# Mutations at the interface between an antibody Fv and 5-hydroxyisourate hydrolase

The target was 5-hydroxyisourate hydrolase from Pseudomonadota: MGKLTTHVLDTARGKPANGVKVSLYRIDEEGLHPLATTITNNDGRTDSPLIEEGLLTSGQYQLVFATASYFRNTNTPLETLPFLDEIVIRFGVSDHNQHYHVPLLVSPYGYSTYRGS

The starting Fv, numbered sequentially along each chain, was: VH: QVQLVQSGAEVKKPGASVKVSCKASGYGSSSNYIHWVRQAPGQGLEWMGYILIEEGIAKYNEKFRGKATMTSDTSASTAYMELSSLRSDDTAVYYCARLLYGKGFFAYWGQGTTVTVSS VL: DIVMTQSPSTLSASVGDRVTITCKASQDIFDDLAWYQQKPGKAPKLLISDASTLQSGVPSRFSGSGSGTEFTLTISSLQPDDFATYFCQQYFSFPWTFGQGTKLEIK

Backbone model:
């Protein structure tokens, strides 16, 4: 019954982050395998889970959030070389029967993540 | 170094089934995703899906769900694709392929398996 | 599904010519695009990834450009070995899809 989801919140504007490119990969010894790529919707969520129920496996994963282009598209001031751009979150799935929710709270100079529900 | 070796050509009658194999070697990964791509005569390429050999978990292009069944044998490092209820328009070359460095493009290809469906 | 439209379907050119092949995506795919060369009876060969990154061992006369929805493959000086069919492929979202192909014929 396990699935993988995310949610992106723009803490600089206090709003869901619409239009963030999100990429999911499986990590192994020789690199990454792409599993999903999508753009966040008006609610800062993905229209479907990044991994649907029944397709989640135990292992190591990586999320990549392309945040600099998002902030530029919302006219949030950034330096020419932004302090944060791609935010990479590596995490483990130890029980593929559980729901994993891995959200991002982000502003131009800071971010946080946690395992939500 | 990475090698993908496929089973030989097959000639089948309509209504039959066929199982194509793809043996992978020359890699160090414990997470082996094998993709399947078909090419009908004189036509372009169609992505059919992938299988994670070690877990037997497959993702299908919905166009081929019900036609194709992907399975694997972890001990043999082999992916299989079975095509059921064959019709003449299933005649194609079927490739297995593997990605490079976690990108969505195919750097490693098997030699292709020609499946011919004729009465 | 993201539709990839290549043009032209067939292209005739002479050795030494500059050749351009276009690939158009039905939606923004950023730079998640690859180009392949396929010769008769052979598996496709990867030429370019990420719209513009030339693969190791591919001659420098090949180049790629574009982003978003329009992409081009350019051969700056056509050689006899370049006679083949060329495909673009998007890998932005599943299902991954290919263009219909461009057959490059040498006059």

All structures and binding outcomes described here were computed, and none was measured.

## The VH loops and VL CDR1

The first mutant combined VH I57V + VH F105S + VL D32Y. VH Ile57 had rested against target Leu55 and Thr57, VH Phe105 had no stable target contact, and VL Asp32 had formed a salt bridge with target Lys21. The mutant was predicted to bind more tightly and became the running best. VH Val57 kept the same partners, while VL Tyr32 hydrogen-bonded to target Ser23 and lay against Thr37. Around target His33, VH Tyr101 gained contact as VH His35, Tyr50 and Leu99 lost it. A tyrosine may cover the target's strands better than a short carboxylate, but no single mutation could be credited.

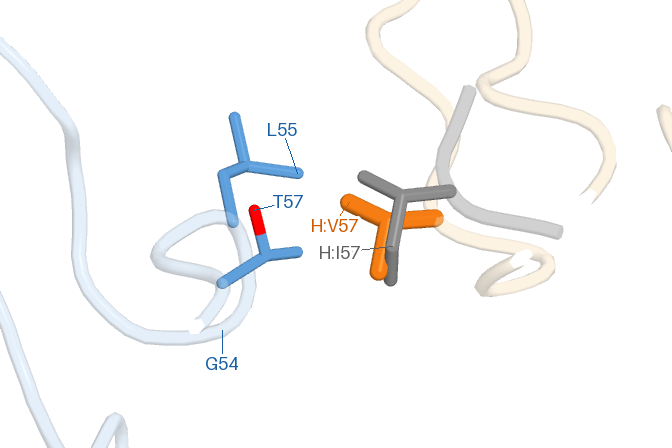
VH I57V is shown with the old side chain in gray, the new one in orange, and target Gly54, Leu55 and Thr57 in blue. Each close-up shows one of several predicted models, with close polar atoms joined by dashes; only those that persist from model to model count as bonds in the text.

VH Y101R replaced a CDR3 ring that lay against target Glu30 and His33. Predicted binding tightened, and the mutation was carried forward. The arginine stayed against target Glu30 and hydrogen-bonded to its backbone, while VH His35 and Leu99 recovered their contacts with target His33. A positive side chain plausibly suited this acidic loop, although removing the ring may also have let its neighbours settle.

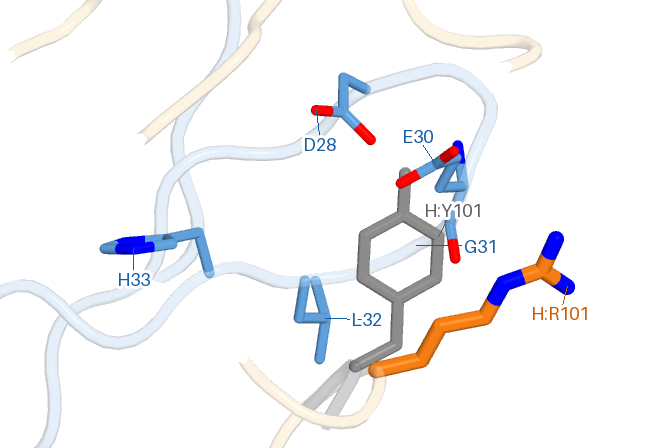
VH Y101R is shown with target Asp28, Glu30, Gly31, Leu32 and His33.

In VH G28Y + VH S29I + VL F30M, both CDR1 loops changed. The backbone of VH Gly28 had hydrogen-bonded to target Glu30, VH Ser29 had bonded to target Asp28, and VL Phe30 had covered target Lys21 and Ile39. This mutant was predicted to bind far more weakly. Both hydrogen bonds disappeared, the new VH side chains only grazed the acidic loop, and VL Met30 reached target Lys21 alone. Lost polar pairing and reduced aromatic packing could each have contributed.

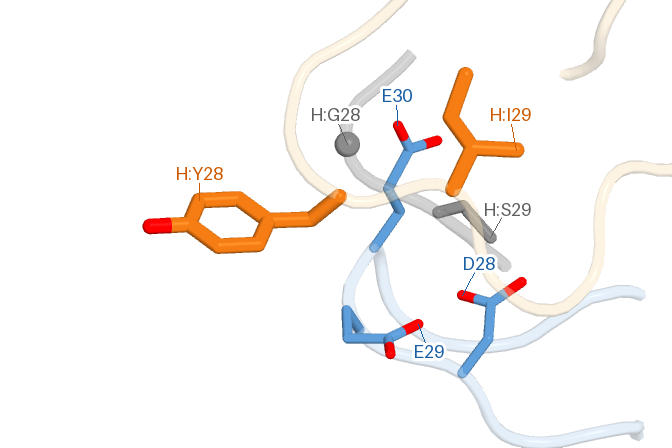
VH G28Y and S29I are shown beside target Asp28, Glu29 and Glu30.

VH S30T + VH Y33A altered a serine hydrogen-bonded to target Glu29 and a tyrosine seated against target Arg26, His33 and Leu35. Much weaker binding was predicted. The complex could not be modelled reliably, so the new contacts were unknown. Alanine cannot fill the space of an aromatic ring, which offers a likely explanation without excluding an effect of the threonine.

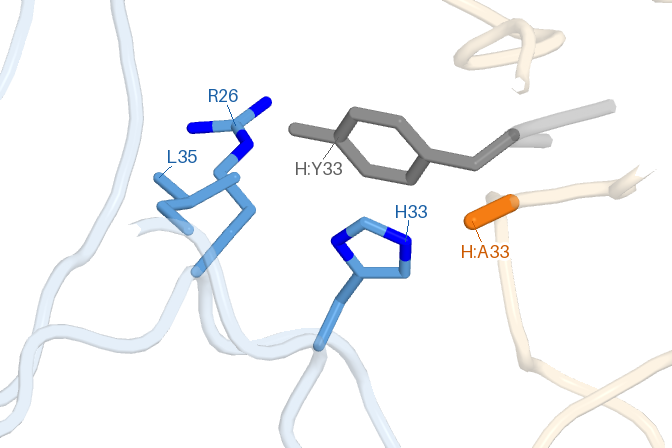
VH Y33A is shown with target Arg26, His33 and Leu35.

VH E54K reversed the charge of a CDR2 residue that had no persistent contact with the target. Predicted binding was essentially unchanged, and the running best kept its glutamate. The lysine likewise found no lasting partner, probably explaining the tolerance, although the hydrogen bonds from VH Gly28 and Ser29 to the target were lost.

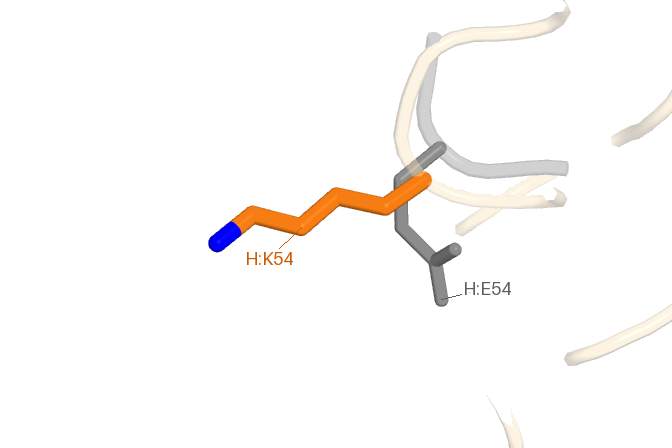
VH E54K is shown with no target residue near enough to be drawn.

The next mutant carried VH S30H + VH V57W + VL Y32H. In the running best, VH Ser30 hydrogen-bonded to target Glu29, VH Val57 touched target Leu55 and Thr57, and VL Tyr32 now bonded to target Lys21. The combination was predicted to bind far more weakly, and no dependable arrangement of the complex emerged. The larger VH side chains may have crowded the target's loops, but their effects could not be separated from the loss of the VL tyrosine.

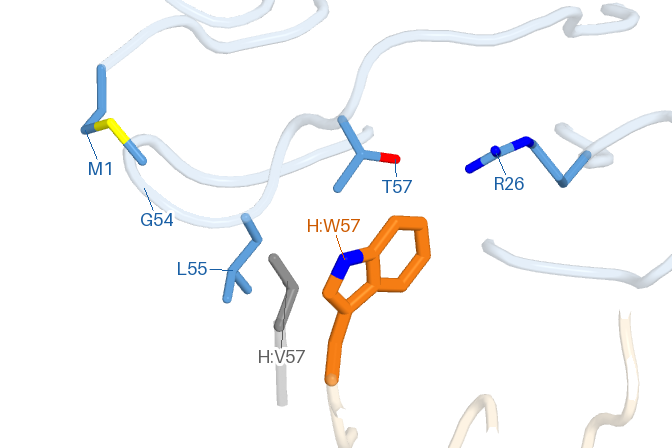
VH V57W is shown among target Met1, Arg26, Gly54, Leu55 and Thr57.

## The CDR3 loops and the target surface around Leu32

VH E55D + VH G102R + VH G104S shortened a glutamate lying against target Thr57 and replaced two glycines. VH Gly102 had shared a backbone hydrogen bond with target Leu32, and VH Gly104 had brushed target Pro34. Predicted binding fell sharply. VH Asp55 kept its contact and VH Ser104 settled against target Pro34, but VH Arg102 lost the backbone bond and only skimmed the target. The CDR3 loop may depend on the small size or backbone freedom of glycine.

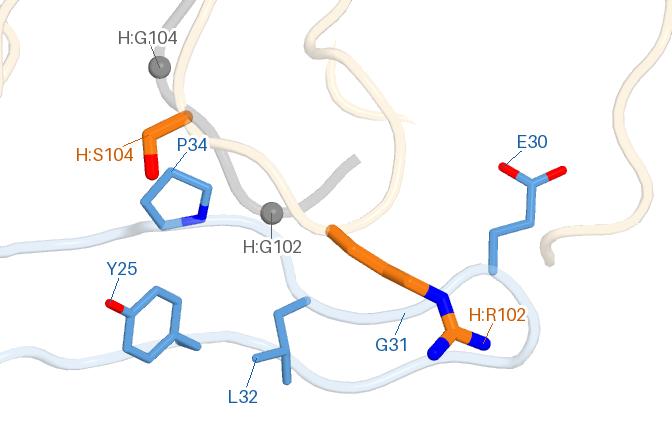
VH G102R and G104S are shown with target Tyr25, Glu30, Gly31, Leu32 and Pro34.

VH G102V + VL Y32W changed the same glycine opposite target Leu32, along with the tyrosine bonded to target Lys21. This pair was also predicted to bind far more weakly. VH Val102 preserved the backbone bond, whereas VL Trp32 lost the bond to the lysine and lay on target Ser23. VH His35 no longer bonded to target His33, and VL Trp96 left target Pro34, suggesting that added bulk at either site disturbed the centre of the interface.

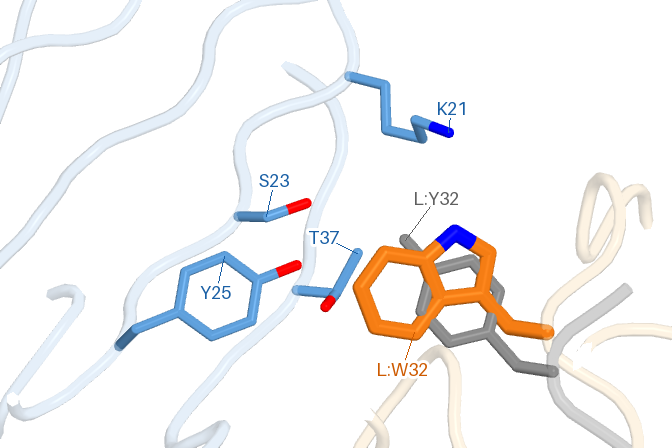
VL Y32W is shown with target Lys21, Ser23, Tyr25 and Thr37.

VL S93E put a charge on a CDR3 residue that only just reached target Thr37. Binding was predicted to stay about the same, and the mutation was not retained. The glutamate made an equally marginal contact, as might be expected of a position contributing little to the interface.

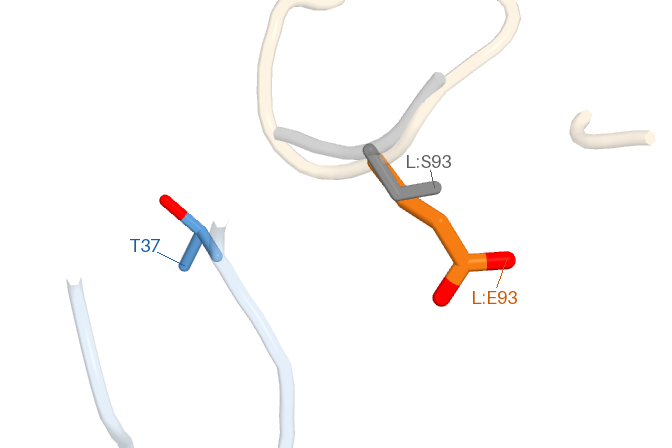
VL S93E is shown beside target Thr37.

VH Y27V + VH Y33N removed two rings, the first in light contact with target Glu30 and the second against target Arg26, His33 and Leu35. The prediction was for much weaker binding, with no trustworthy placement of the Fv. A second large loss involving VH Tyr33 suggested that its broad ring mattered, though again another mutation accompanied it.

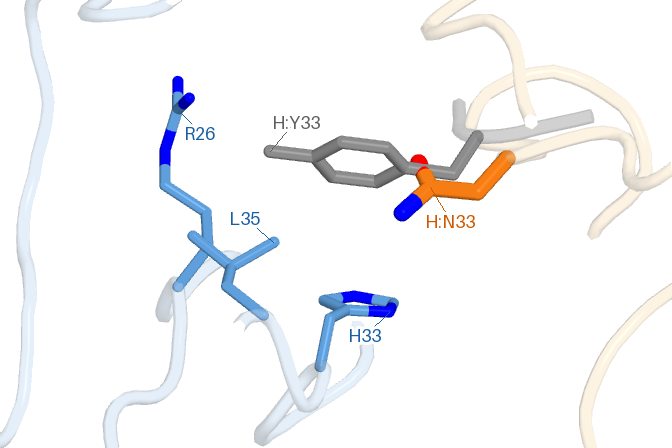
VH Y33N is shown with target Arg26, His33 and Leu35.

## VH CDR2 and CDR3 near target Arg26 and Glu30

VH E54K + VH R101P paired the charge reversal at a residue lacking stable target contact with replacement of the arginine bonded to the backbone of target Glu30. The mutant was predicted to bind more tightly, and both mutations entered the running best. VH Pro101 only grazed target Glu30 and Leu32, and VH Lys54 sat near the like charge of target Arg26. VH Tyr27 and Tyr50 gained packing on target Glu30 and His33, respectively, while VH CDR1 lost hydrogen bonds at positions 28 to 30.

Because VH E54K alone had been neutral, the comparison pointed to the proline. Its direct contacts did not explain the gain, but it may have restrained CDR3 in a favourable shape.

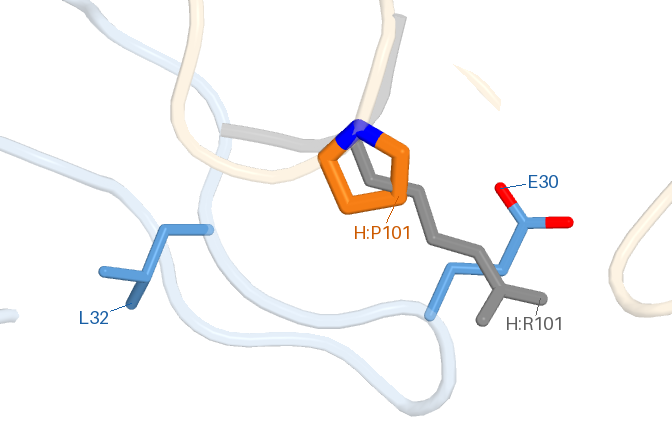
VH R101P is shown with target Glu30 and Leu32.

VH V57T + VH P101V exchanged the valine on target Leu55 and Thr57 and the proline at the edge of target Glu30 and Leu32. Weaker binding was predicted. VH Thr57 retained only target Leu55, VH Val101 met target Gly31, and the packing just gained by VH Tyr27 and Tyr50 was lost. Either a more polar side chain in CDR2 or a less constrained CDR3 could account for this.

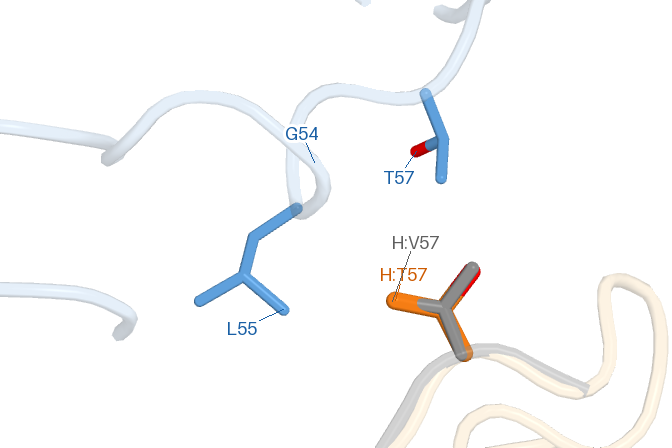
VH V57T is shown with target Gly54, Leu55 and Thr57.

VH L52W enlarged a leucine that lay against target Arg26. This single mutant was predicted to bind more weakly. The tryptophan kept that contact and also reached target Thr57, but VH Tyr33 parted from target Leu35 and VH Tyr27 from target Glu30. The indole probably gained its extra contact by displacing more useful packing.

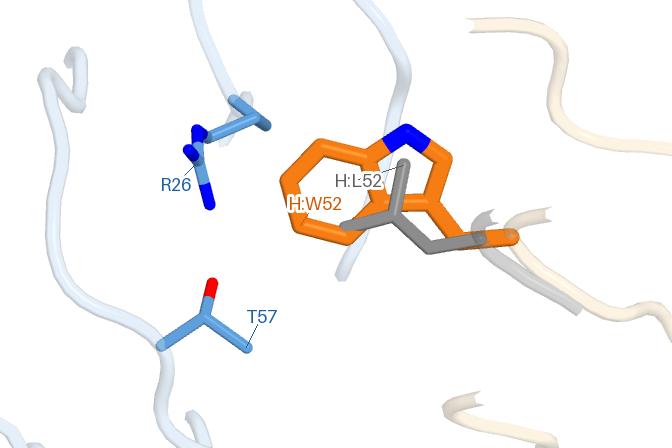
VH L52W is shown with target Arg26 and Thr57.

## VH CDR1 and the target's acidic loop

VH Y27K replaced a tyrosine that now lay along target Glu29 and Glu30 and hydrogen-bonded to the backbone of the former. Predicted binding scarcely changed, and the tyrosine stayed in the running best. The lysine made only glancing contact with target Glu30. Either the ring contributed little, or general attraction to the acidic loop offset its loss.

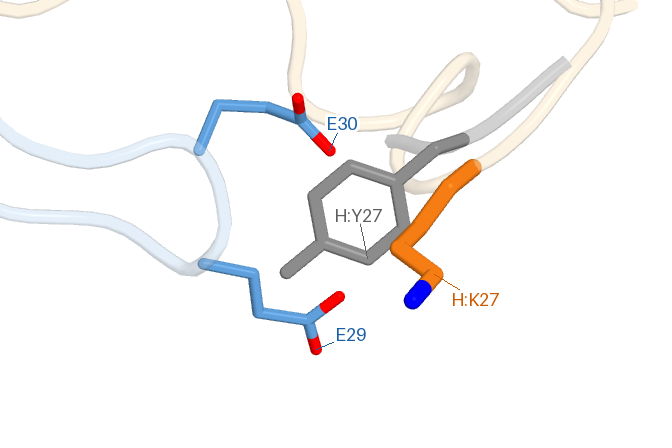
VH Y27K is shown beside target Glu29 and Glu30.

VH Y27S + VH G102R removed that tyrosine from target Glu29 and Glu30 and replaced the glycine paired with target Leu32. The mutant was predicted to bind more weakly. VH Ser27 had no lasting target contact, while VH Arg102 kept the backbone bond and also leaned on target Leu32. Since VH position 27 had tolerated lysine, loss of the glycine was a plausible cause, although its contacts showed no defect and the serine may have contributed.

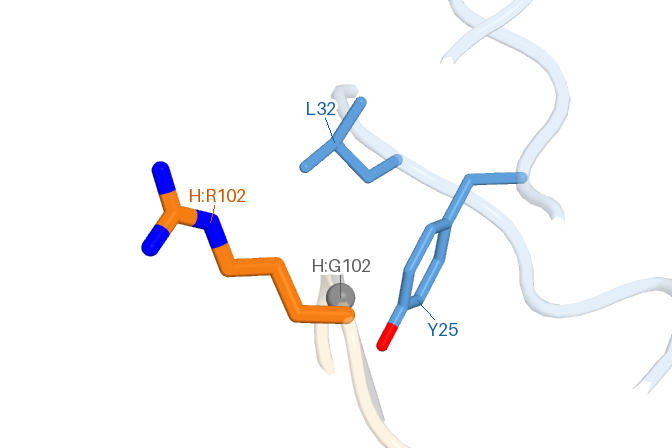
VH G102R is shown with target Tyr25 and Leu32.

VH Y27L + VH S31P + VH Y33S changed the tyrosine on target Glu29 and Glu30, a serine just reaching target Asp28, and the tyrosine on target Arg26, His33 and Leu35. Binding was predicted to be far weaker. VH Leu27 lost steady contact, and VH Pro31 and Ser33 merely brushed target Glu30 and His33, respectively. A new hydrogen bond from VH Asn32 to target Asp28 and a salt bridge from VH Glu55 to target Arg26 did not compensate, consistent with a need for the ring at VH position 33.

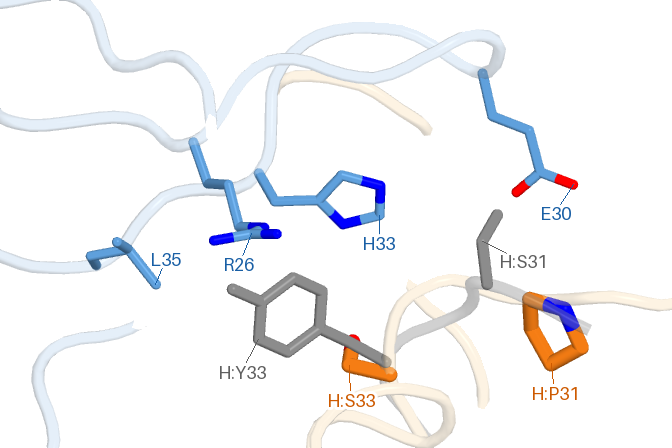
VH Y33S and S31P are shown with target Arg26, Glu30, His33 and Leu35.

## The interface as a whole

The best design overall carried VH E54K + VH I57V + VH Y101P + VH F105S + VL D32Y, had a confidently modelled interface, and was predicted to bind far more tightly than the starting Fv.

Its sequence was: VH: QVQLVQSGAEVKKPGASVKVSCKASGYGSSSNYIHWVRQAPGQGLEWMGYILIKEGVAKYNEKFRGKATMTSDTSASTAYMELSSLRSDDTAVYYCARLLPGKGSFAYWGQGTTVTVSS VL: DIVMTQSPSTLSASVGDRVTITCKASQDIFDYLAWYQQKPGKAPKLLISDASTLQSGVPSRFSGSGSGTEFTLTISSLQPDDFATYFCQQYFSFPWTFGQGTKLEIK

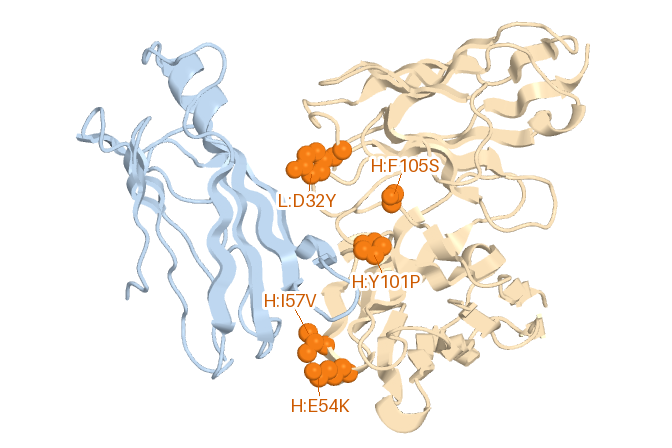
The whole complex is shown with the target in pale blue, the Fv in pale orange, and side chains that differ from the start as orange spheres.

The predictions favoured aromatic and aliphatic cover across the target's strands. At the centre, VH Tyr33 spanned target Arg26, His33 and Leu35, supported by VH His35, Tyr50 and Leu99 and VL Phe94 and Trp96 along target His33 to Leu35. VL Phe30, Tyr32 and Phe92 covered target Lys21, Thr37 and Ile39, with the tyrosine also supplying a hydrogen bond. In VH CDR3, the preferred residues were proline at 101 and glycine at 102, whose backbone paired with target Leu32, while VH Arg98 formed a salt bridge with target Glu30. Moderately sized hydrophobic side chains suited VH positions 52 and 57.

Lysine was tolerated at VH 27 and 54, as was glutamate at VL 93. The predictions argued against tryptophan at VH 52 and, on the evidence of combined mutations only, against shrinking VH Tyr33, giving VH Gly102 a side chain, or adding bulk at VH 28 to 30, VH 57 or VL 32.